Client: A tyrosine sits in a loop just past the end of a helix on my target, chorismate mutase from Thermotogae, and I have a nanobody aimed at that site.

The target sequence is: MIAIRGATSVDKNEKEEIMKKSIELFEQIQKQNYINSITSIIVSVTKDITAYNPATAIRYEENLINTPLMCVQEAEMDNSPKGIIRVLIHCDSATQKHVYLHRAKELRPDLEDFNV

The starting nanobody is: QVQLQESGGGLVQAGGSLRLSCAASGGTFSPKLMGWFRQAPGKEREFVAASNWVDDKTYYADSVRGRFTISRDNAKNTVYLEMNSLKPEDTAVYYCAANNLATRRYYDEERYNFWGQGTQVTVSS

Predicted starting complex, target first:
């Protein structure tokens, strides 16, 4: 069992934007990895994402009815980016490529602070 | 890595039947979605049929519903496409495709990570 991380951003807090970006993120993770099976998915959203649940979009579109899925609110920190959706996928996979799209590409753990 | 090999293509007269087979080899993966796509000369590749192991349903493009049947033989790691009442417009290269994960977007070729090389089906008038 391994874990694959992903993140993306939304430009506005609207159902269609959230659905589109959530589906795009999962699609890109699936295209870049040879996932055999998924054990569980944790989705997090920043506080400003309220119009739709990204976990619902992923569950329905990817037919993950029996896969445990949980959506949580990301911890709010000073200067945290807005409009971020993250996923953590626990799975059996031949690859482990983490996927960061749009503004989420700037989520670098090794960086000096660029946010000011 | 999983490899898909199609067979059973050929030349057939209109109204005839063919059975396509797709054998999976070289993999340790158990696909939850398998499907057939086809591409006629000068056209985009299009969805034909899919079998989804998660919801235990089969799906068909409107143009083939009632004439084509997708099935599988898990003992042989093989899926089939029974094609009946064939028409000249069914002439195409038929591709087997698979994915380890299922999706409700079974008609979208980008959801399939594994592809065969294709087998030619030609239906004469």
């Amino acid at each position: 069992m391994i874990a694959i991380r992903g993140a993306t951003s939304v430009d506005k807090n609207e159902k269609e934007e959230i659905m589109k970006k959530s589906i795009e993120l999962f699609e890109q993770i699936q295209k870049q990895n040879y996932i055999n099976s998924i054990t569980s998915i944790i989705v997090s959203v920043t506080k400003d994402i309220t119009a739709y649940n990204p976990a619902t979009a992923i569950r329905y579109e990817e037919n993950l009815i029996n896969t445990p899925l949980m959506c949580v609110q990301e911890a709010e920190m000073d200067n945290s980016p807005k409009g971020i959706i993250r996923v953590l996928i626990h799975c059996d996979s031949a690859t482990q490529k983490h996927v960061y799209l749009h503004r989420a590409k700037e989520l670098r753990p090794d960086l000096e602070d660029f946010n000011v | 890595q999983v490899q898909l090999q199609e067979s059973g293509g050929g030349l057939v007269q209109a109204g005839g039947s063919l059975r396509l087979s797709c054998a999976a080899s070289g993999g340790t993966f158990s696909p939850k979605l398998m499907g057939w796509f086809r591409q006629a000369p000068g056209k985009e590749r299009e969805f034909v049929a899919a079998s989804n192991w998660v919801d235990d349903k089969t799906y068909y493009a409107d143009s083939v519903r009632g004439r084509f049947t997708i099935s599988r033989d898990n003992a042989k790691n093989t899926v089939y496409l029974e094609m009946n009442s064939l028409k000249p417009e069914d002439t195409a290269v038929y591709y087997c495709a698979a994915n380890n994960l299922a999706t409700r977007r079974y008609y979208d070729e980008e959801r399939y990570n594994f592809w065969g090389q294709g087998t030619q089906v030609t239906v004469s008038s």

Consultant: That is target Tyr34, numbering each chain sequentially rather than by an antibody scheme. All structures and effects on binding here are a prediction model's presumably reasonable guesses, not measurements. Every replacement is in the nanobody, and each candidate is compared with the parent, the best design so far.

Client: In CDR3, Asn99 hydrogen-bonds to target Gln30. What does N99S do?

Consultant: It underperforms in silico, and the model cannot place the nanobody reliably. Serine may be too short to reach Gln30.

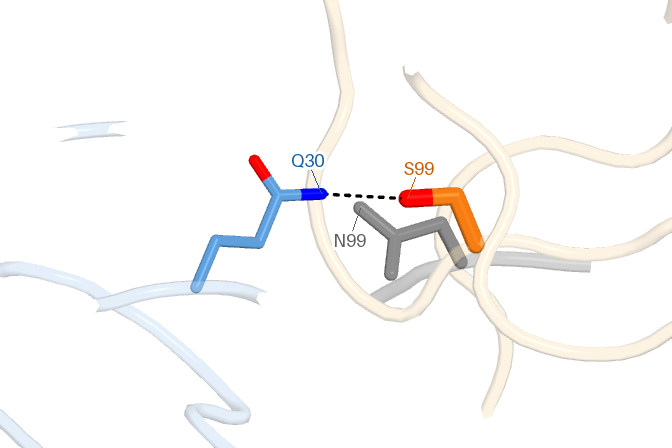
N99S near Gln30, with the old side chain gray, the new one orange and target residues blue. These views use one predicted model apiece and draw its polar contacts as dashes; some don't hold up in repeat predictions, and the text doesn't count them.

Client: What about N52G+A102K+R111Y? Asn52 in CDR2 grazes target Asn63. In CDR3, Ala102 grazes target Glu62 and Asn63, and Arg111 forms salt bridges with target Glu61 and Glu62.

Consultant: The calculation disfavors it, and no dependable complex emerges. Tyrosine cannot supply arginine's charge, a plausible cost, though any of the three could be responsible.

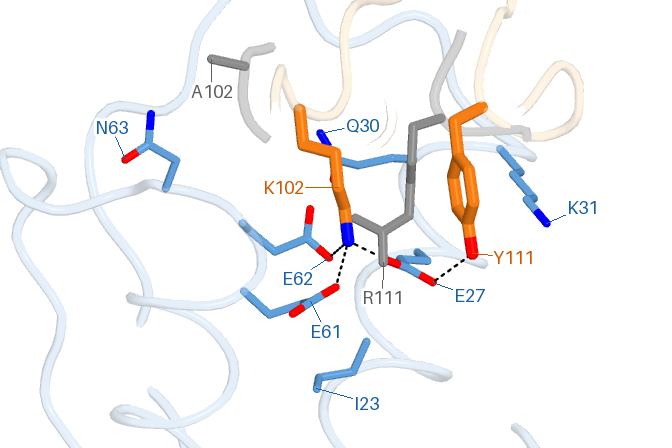
R111Y and A102K near target Glu61, Glu62 and Asn63.

Client: And T28P+N113K+F114N? Thr28 in CDR1 has no lasting contact. In CDR3, Asn113 bonds to the target's Gln30 backbone and Phe114 rests against its Tyr34.

Consultant: This candidate is superior by the score and becomes the parent. Lys113 bonds to the target backbone at Gln30, Lys31 and Asn33 and lies against Tyr34. Asn114 keeps the ring contact and adds a hydrogen bond, while Pro28 stays clear. Lysine probably suits the exposed carbonyls where the helix ends, but its share is not isolated.

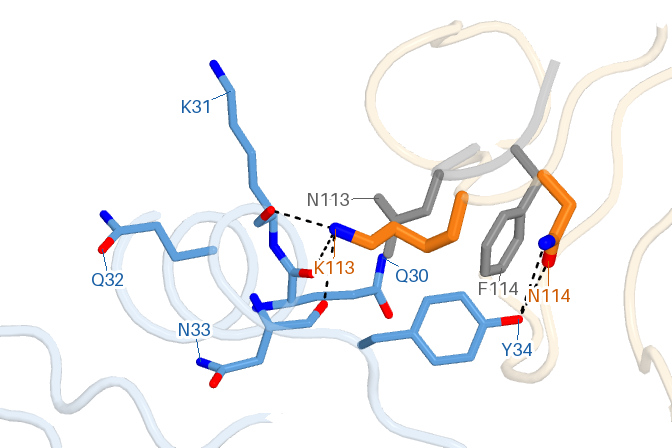
N113K and F114N beside target Gln30 through Tyr34.

Client: Phe29 in CDR1 makes no consistent target contact. How does F29T fare?

Consultant: It outperforms the parent in silico and is carried forward. Thr29 hydrogen-bonds to the backbone of target Asn36, and Pro28 now touches that residue. The nanobody's Gln1 and Val2 also engage target Tyr34. A small polar side chain seems to let this flank settle closer.

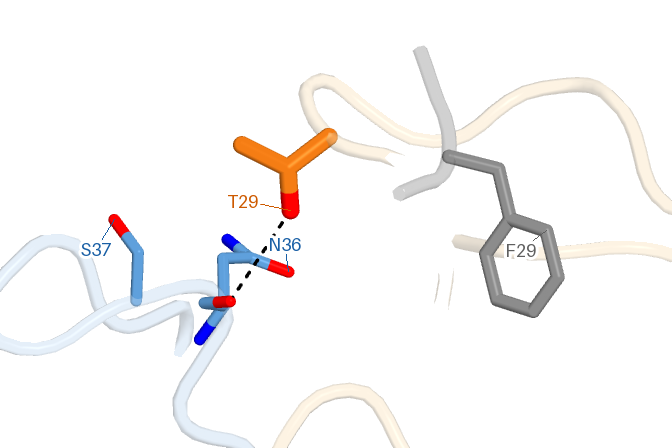
F29T near target Asn36 and Ser37, with the old binder overlaid on the new pose.

Client: Asn100 in CDR3 bonds to the target's Ile35 backbone and to Asn36, which it also lies against. What happens with N100L?

Consultant: The result is inferior by the score. Leucine still touches Asn36, but both hydrogen bonds go, as do the N-terminal contacts with Tyr34. The sizes are similar, so the amide is probably what matters.

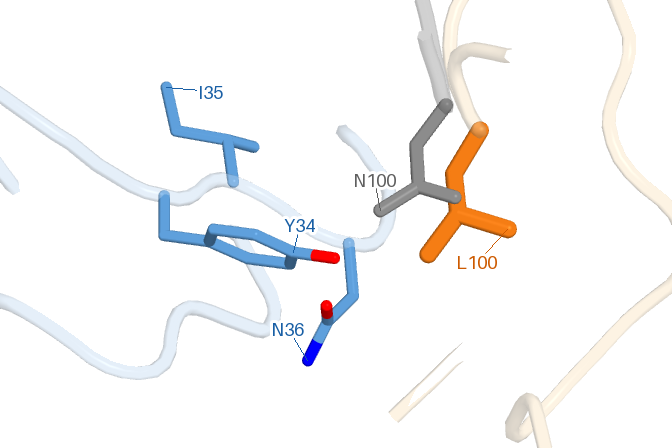
N100L beside target Tyr34, Ile35 and Asn36.

Client: Consider T29Y+E110G+R111G. Thr29 bonds to the target's Asn36 backbone. In CDR3, Glu110 pairs with target Lys31, and Arg111 now with target Glu27 and Glu62.

Consultant: It is strongly disfavored by the calculation. Tyr29 gains hydrogen bonds to target Asp92 and the Ala94 backbone, but the glycines give up the salt bridges and the N-terminus leaves Tyr34. The new contacts apparently cannot repay those losses.

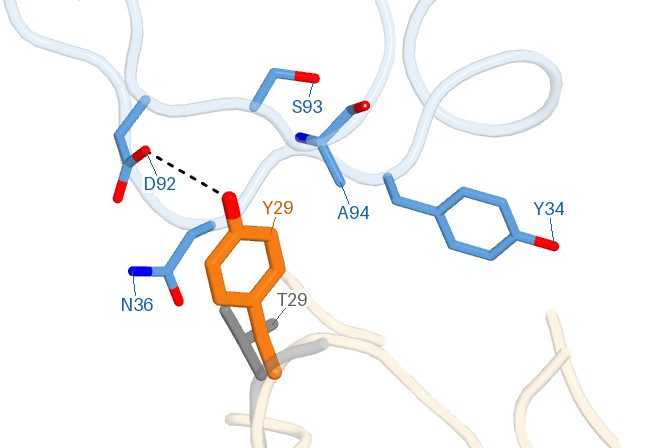
T29Y near target Asn36, Asp92 and Ala94, with the old binder overlaid on the new pose.

Client: Leu101 in CDR3 nestles against target Gln30, Ile35, Ser37 and Ile38. What of L101R?

Consultant: It underperforms badly in silico, leaving the binding mode uncertain. A long, charged side chain probably fits poorly against the two isoleucines.

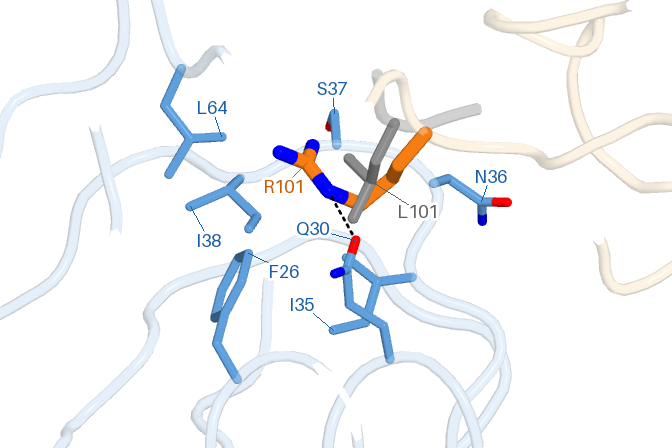
L101R among target Phe26, Gln30, Ile35 and Ile38.

Client: And R111Q alone, where the arginine pairs with target Glu27 and Glu62?

Consultant: That is inferior by the score. Gln111 holds no stable contact, and nanobody Arg104 loses its backbone bond to target Glu61, although Arg105 picks up target Glu62. This acidic patch seems to need arginine's charge and reach.

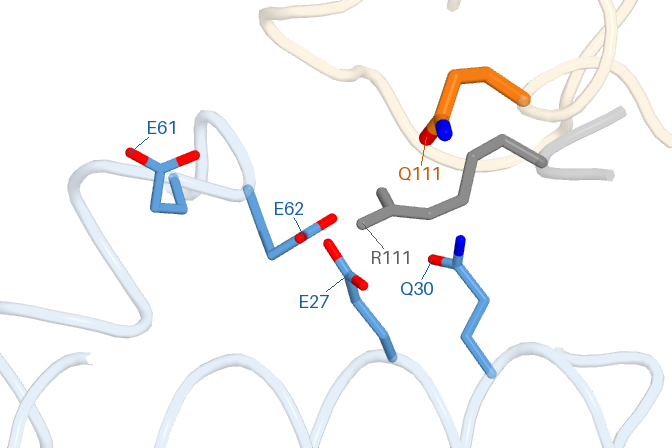
R111Q near target Glu27, Glu61 and Glu62.

Client: Take N100Q+T103Q+R104F, all in CDR3. Asn100 bonds to target Ile35 and Asn36, and Thr103 skims target Glu61 to Asn63. Arg104 lies against target Tyr60, Glu61 and Asn63, bonding to the backbone of the first two.

Consultant: The calculation disfavors it heavily and finds no trustworthy placement. Glutamine may be too long at 100, and a phenylalanine side chain cannot hydrogen-bond, but the effects are inseparable.

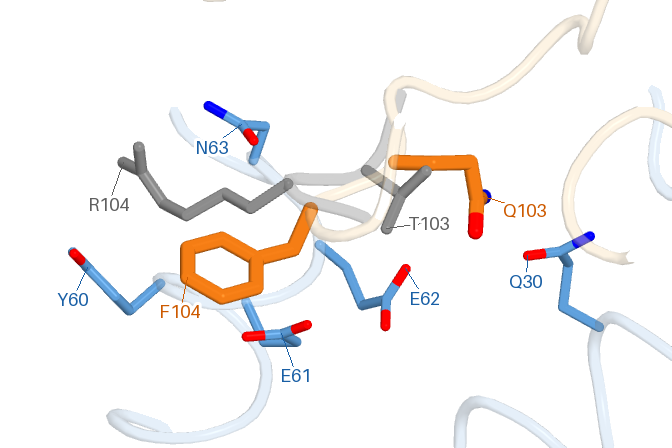
R104F and T103Q near target Tyr60 through Asn63, with the variant overlaid on the parent's pose.

Client: How about V54I+A102P+N114F? Val54 in CDR2 touches target Asn63 and Ile65, Ala102 brushes target Glu62 and Asn63, and Asn114 bonds to target Tyr34.

Consultant: In silico, it underperforms. Ile54 loses contact, Pro102 remains peripheral, and Phe114 touches Tyr34 without the hydrogen bond. The N-terminal contacts and Asn100's bond to target Ile35 also disappear. Polar contacts around the tyrosine may matter, though the blame cannot be assigned.

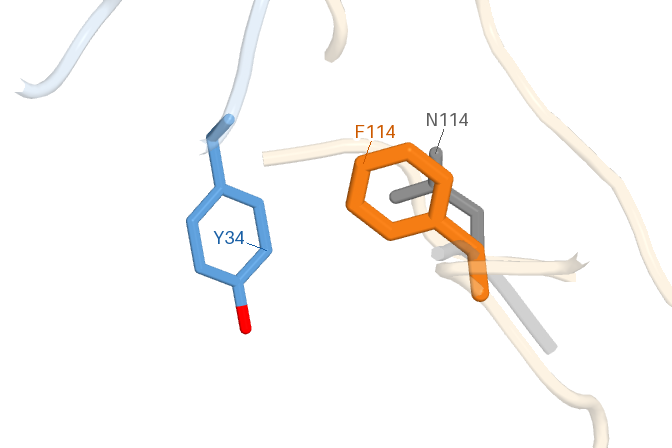
N114F beside target Tyr34.

Client: What about T103K+R104E+R105E? Thr103 skims target Glu61 to Asn63, Arg104 holds the target backbone at Tyr60 and Glu61, and Arg105 pairs with target Glu27 and Glu61.

Consultant: It is far inferior by the score, with no credible complex. Two new glutamates facing an acidic surface would be expected to repel it.

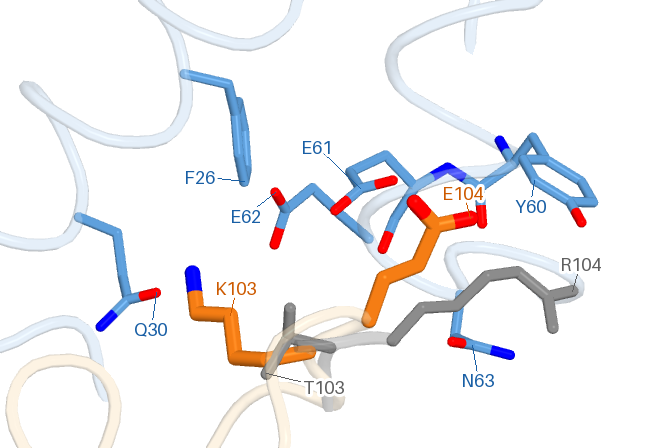
R104E and T103K near target Tyr60 through Asn63, with the variant overlaid on the parent's pose.

Client: And D55E+A102G+R105N? Asp55 in CDR2 and Ala102 both brush target Asn63, while Arg105 has those salt bridges to Glu27 and Glu61.

Consultant: The calculation favors it, so it becomes the parent. Glu55 and Asn105 make only glancing contact, but Gly102's backbone bonds to target Asn63. Nanobody Thr103 gains a bond to target Glu62, Arg104 one to Asn63, and Asp108 a salt bridge with target Lys31. Glycine may let the loop sit closer, and Arg105's salt bridges appear dispensable in this combination.

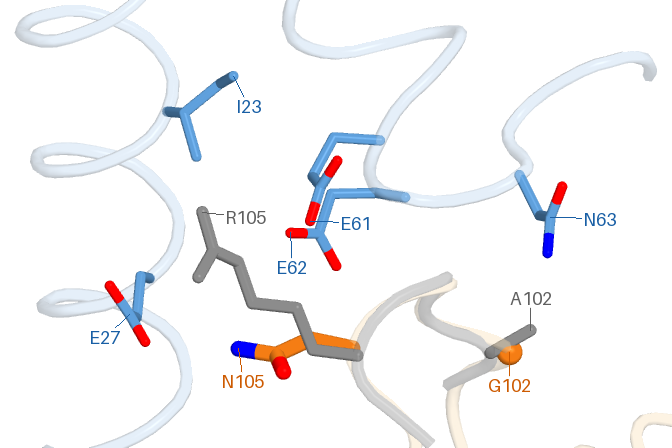
R105N and A102G near target Glu27, Glu61, Glu62 and Asn63.

Client: What does L101M+E110N+R111N do? Leu101 rests on target Ile35 and Ile38, and Glu110 pairs with target Lys31. Arg111 lies along target Glu27 and Lys31, bonds to Gln30 and pairs with Glu62.

Consultant: It underperforms by a wide margin in silico. Methionine keeps the isoleucine contacts, but Asn110 only skims Lys31 and Asn111 disengages. The lost salt bridges are a likely cause, without clearing methionine.

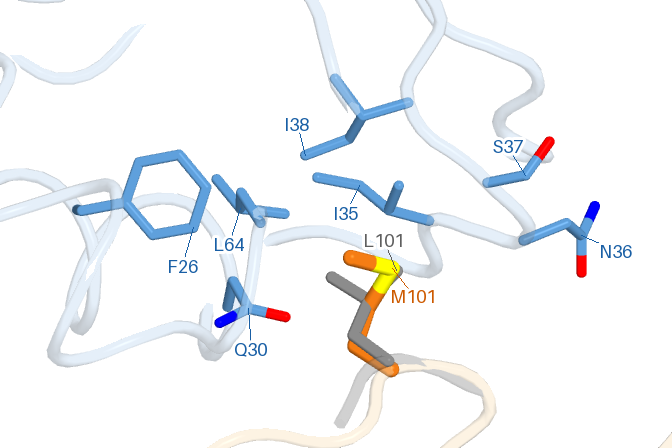
L101M among target Gln30, Ile35 and Ile38.

Client: In this parent, Asn99 only grazes target Gln30. What about N99R?

Consultant: By the score it is much inferior. Arg99 merely brushes target Glu62, while nanobody Val2, Pro28 and Asn100 lose contacts along target Tyr34 to Asn36. Since serine also fell short, asparagine's particular size may help seat the loop.

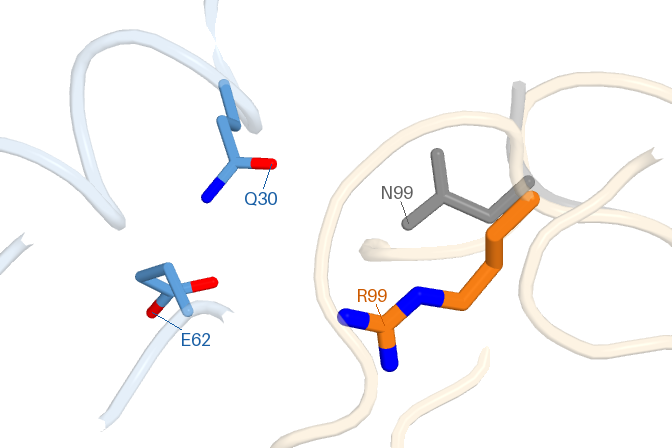
N99R near target Gln30 and Glu62.

Client: And E55I+G102A+R104Y? Glu55 skims target Asn63, Gly102 bonds to it, and Arg104 bonds to target Tyr60, Glu61 and Asn63.

Consultant: This one is sharply disfavored by the calculation, and its placement is unresolved. Alanine was tolerated in earlier parents, which casts suspicion on the loss of Arg104, but that replacement is not isolated.

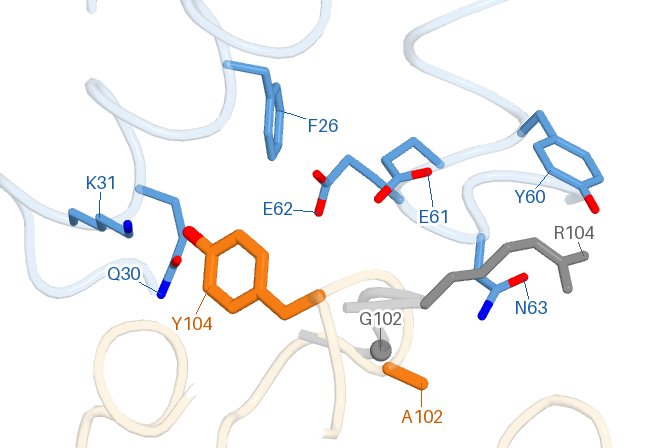
R104Y and G102A near target Tyr60 through Asn63, with the variant overlaid on the parent's pose.

Client: Leu101 sits against target Ile35 and Ile38. How does L101Q fare?

Consultant: It greatly underperforms in silico. Gln101 bonds to the target's Asn36 backbone but gives up the isoleucines, and nanobody Val54, Gly102 and Thr103 lose contacts with target Glu62 or Asn63. As with arginine, polarity seems ill suited here.

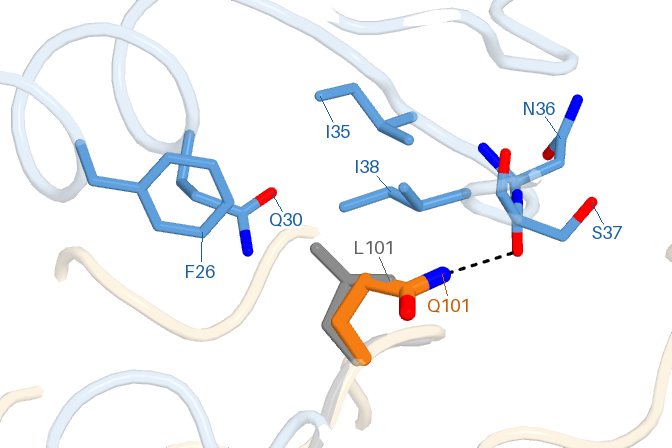
L101Q among target Ile35, Asn36 and Ile38.

Client: Consider G102S+D108E+K113I. Gly102 bonds to target Asn63, Asp108 pairs with target Lys31 close to the like-charged Glu27, and Lys113 bonds to the backbone at the target's helix end.

Consultant: The candidate is far inferior by the score and yields no reliable arrangement. Isoleucine cannot donate lysine's hydrogen bonds and serine may crowd the loop, though both explanations are conjecture.

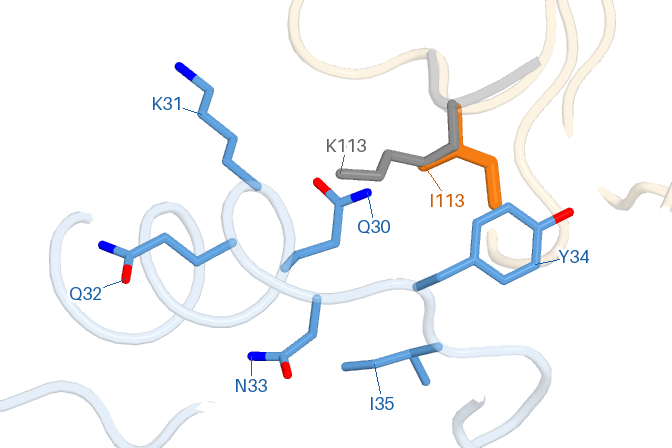
K113I beside target Gln30 through Tyr34, with the variant overlaid on the parent's pose.

Client: What about V54L+R111Y+K113N? Val54 touches target Asn63, Arg111 bonds to target Gln30 and Glu62, and Lys113 to the target backbone at Gln30, Lys31 and Asn33.

Consultant: The calculation strongly disfavors it. Leu54 only brushes Asn63. Tyr111 still lies against target Glu27 and Lys31, and Asn113 against Tyr34, but their polar bonds vanish. Nanobody Arg104 gains salt bridges to target Glu27 and Glu61, which apparently do not compensate.

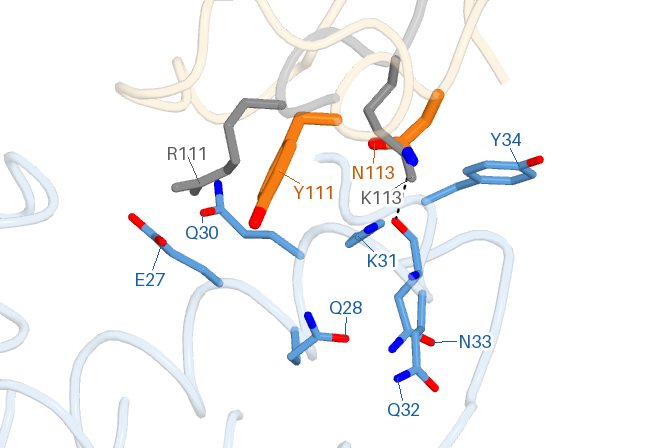
R111Y and K113N near target Glu27, Gln30, Lys31 and Tyr34.

Client: Which design comes out best overall?

Consultant: The one carrying T28P+F29T+D55E+A102G+R105N+N113K+F114N. It far outperforms the start in silico, and its interface is predicted with confidence.

Its sequence is: QVQLQESGGGLVQAGGSLRLSCAASGGPTSPKLMGWFRQAPGKEREFVAASNWVEDKTYYADSVRGRFTISRDNAKNTVYLEMNSLKPEDTAVYYCAANNLGTRNYYDEERYKNWGQGTQVTVSS

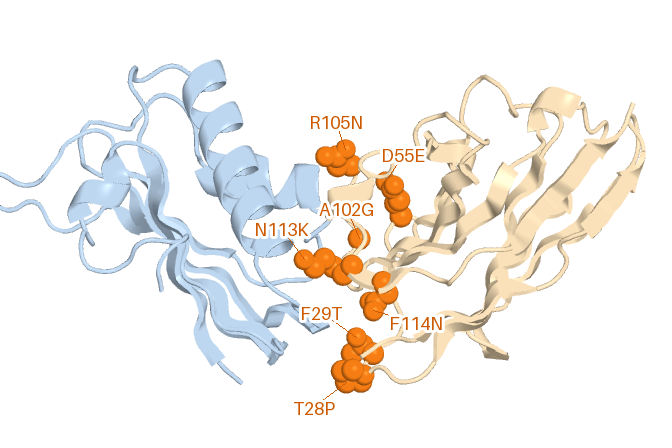
The whole final complex, with the target pale blue, the binder pale orange and side chains that differ from the start as orange spheres.

Client: So what does this target want from a binder?

Consultant: Single replacements give the clearest evidence. The predictions favor hydrophobic leucine at nanobody position 101 against target Ile35 and Ile38, asparagine at 99 and 100, and arginine at 111 reaching the target's glutamates. They also favor small, polar threonine at 29, bonding to the target's Asn36 backbone.

With less certainty, because these changed only in groups, they favor Lys113 at the target's helix end, Asn114 at its Tyr34, Gly102 and Arg104 along its Tyr60 to Asn63 stretch, and Glu110 opposite its Lys31. They disfavor polar or charged residues at 101, neutral ones at 111, added negative charge facing the acidic patch, and trading hydrogen bonds to the target's backbone for packing alone.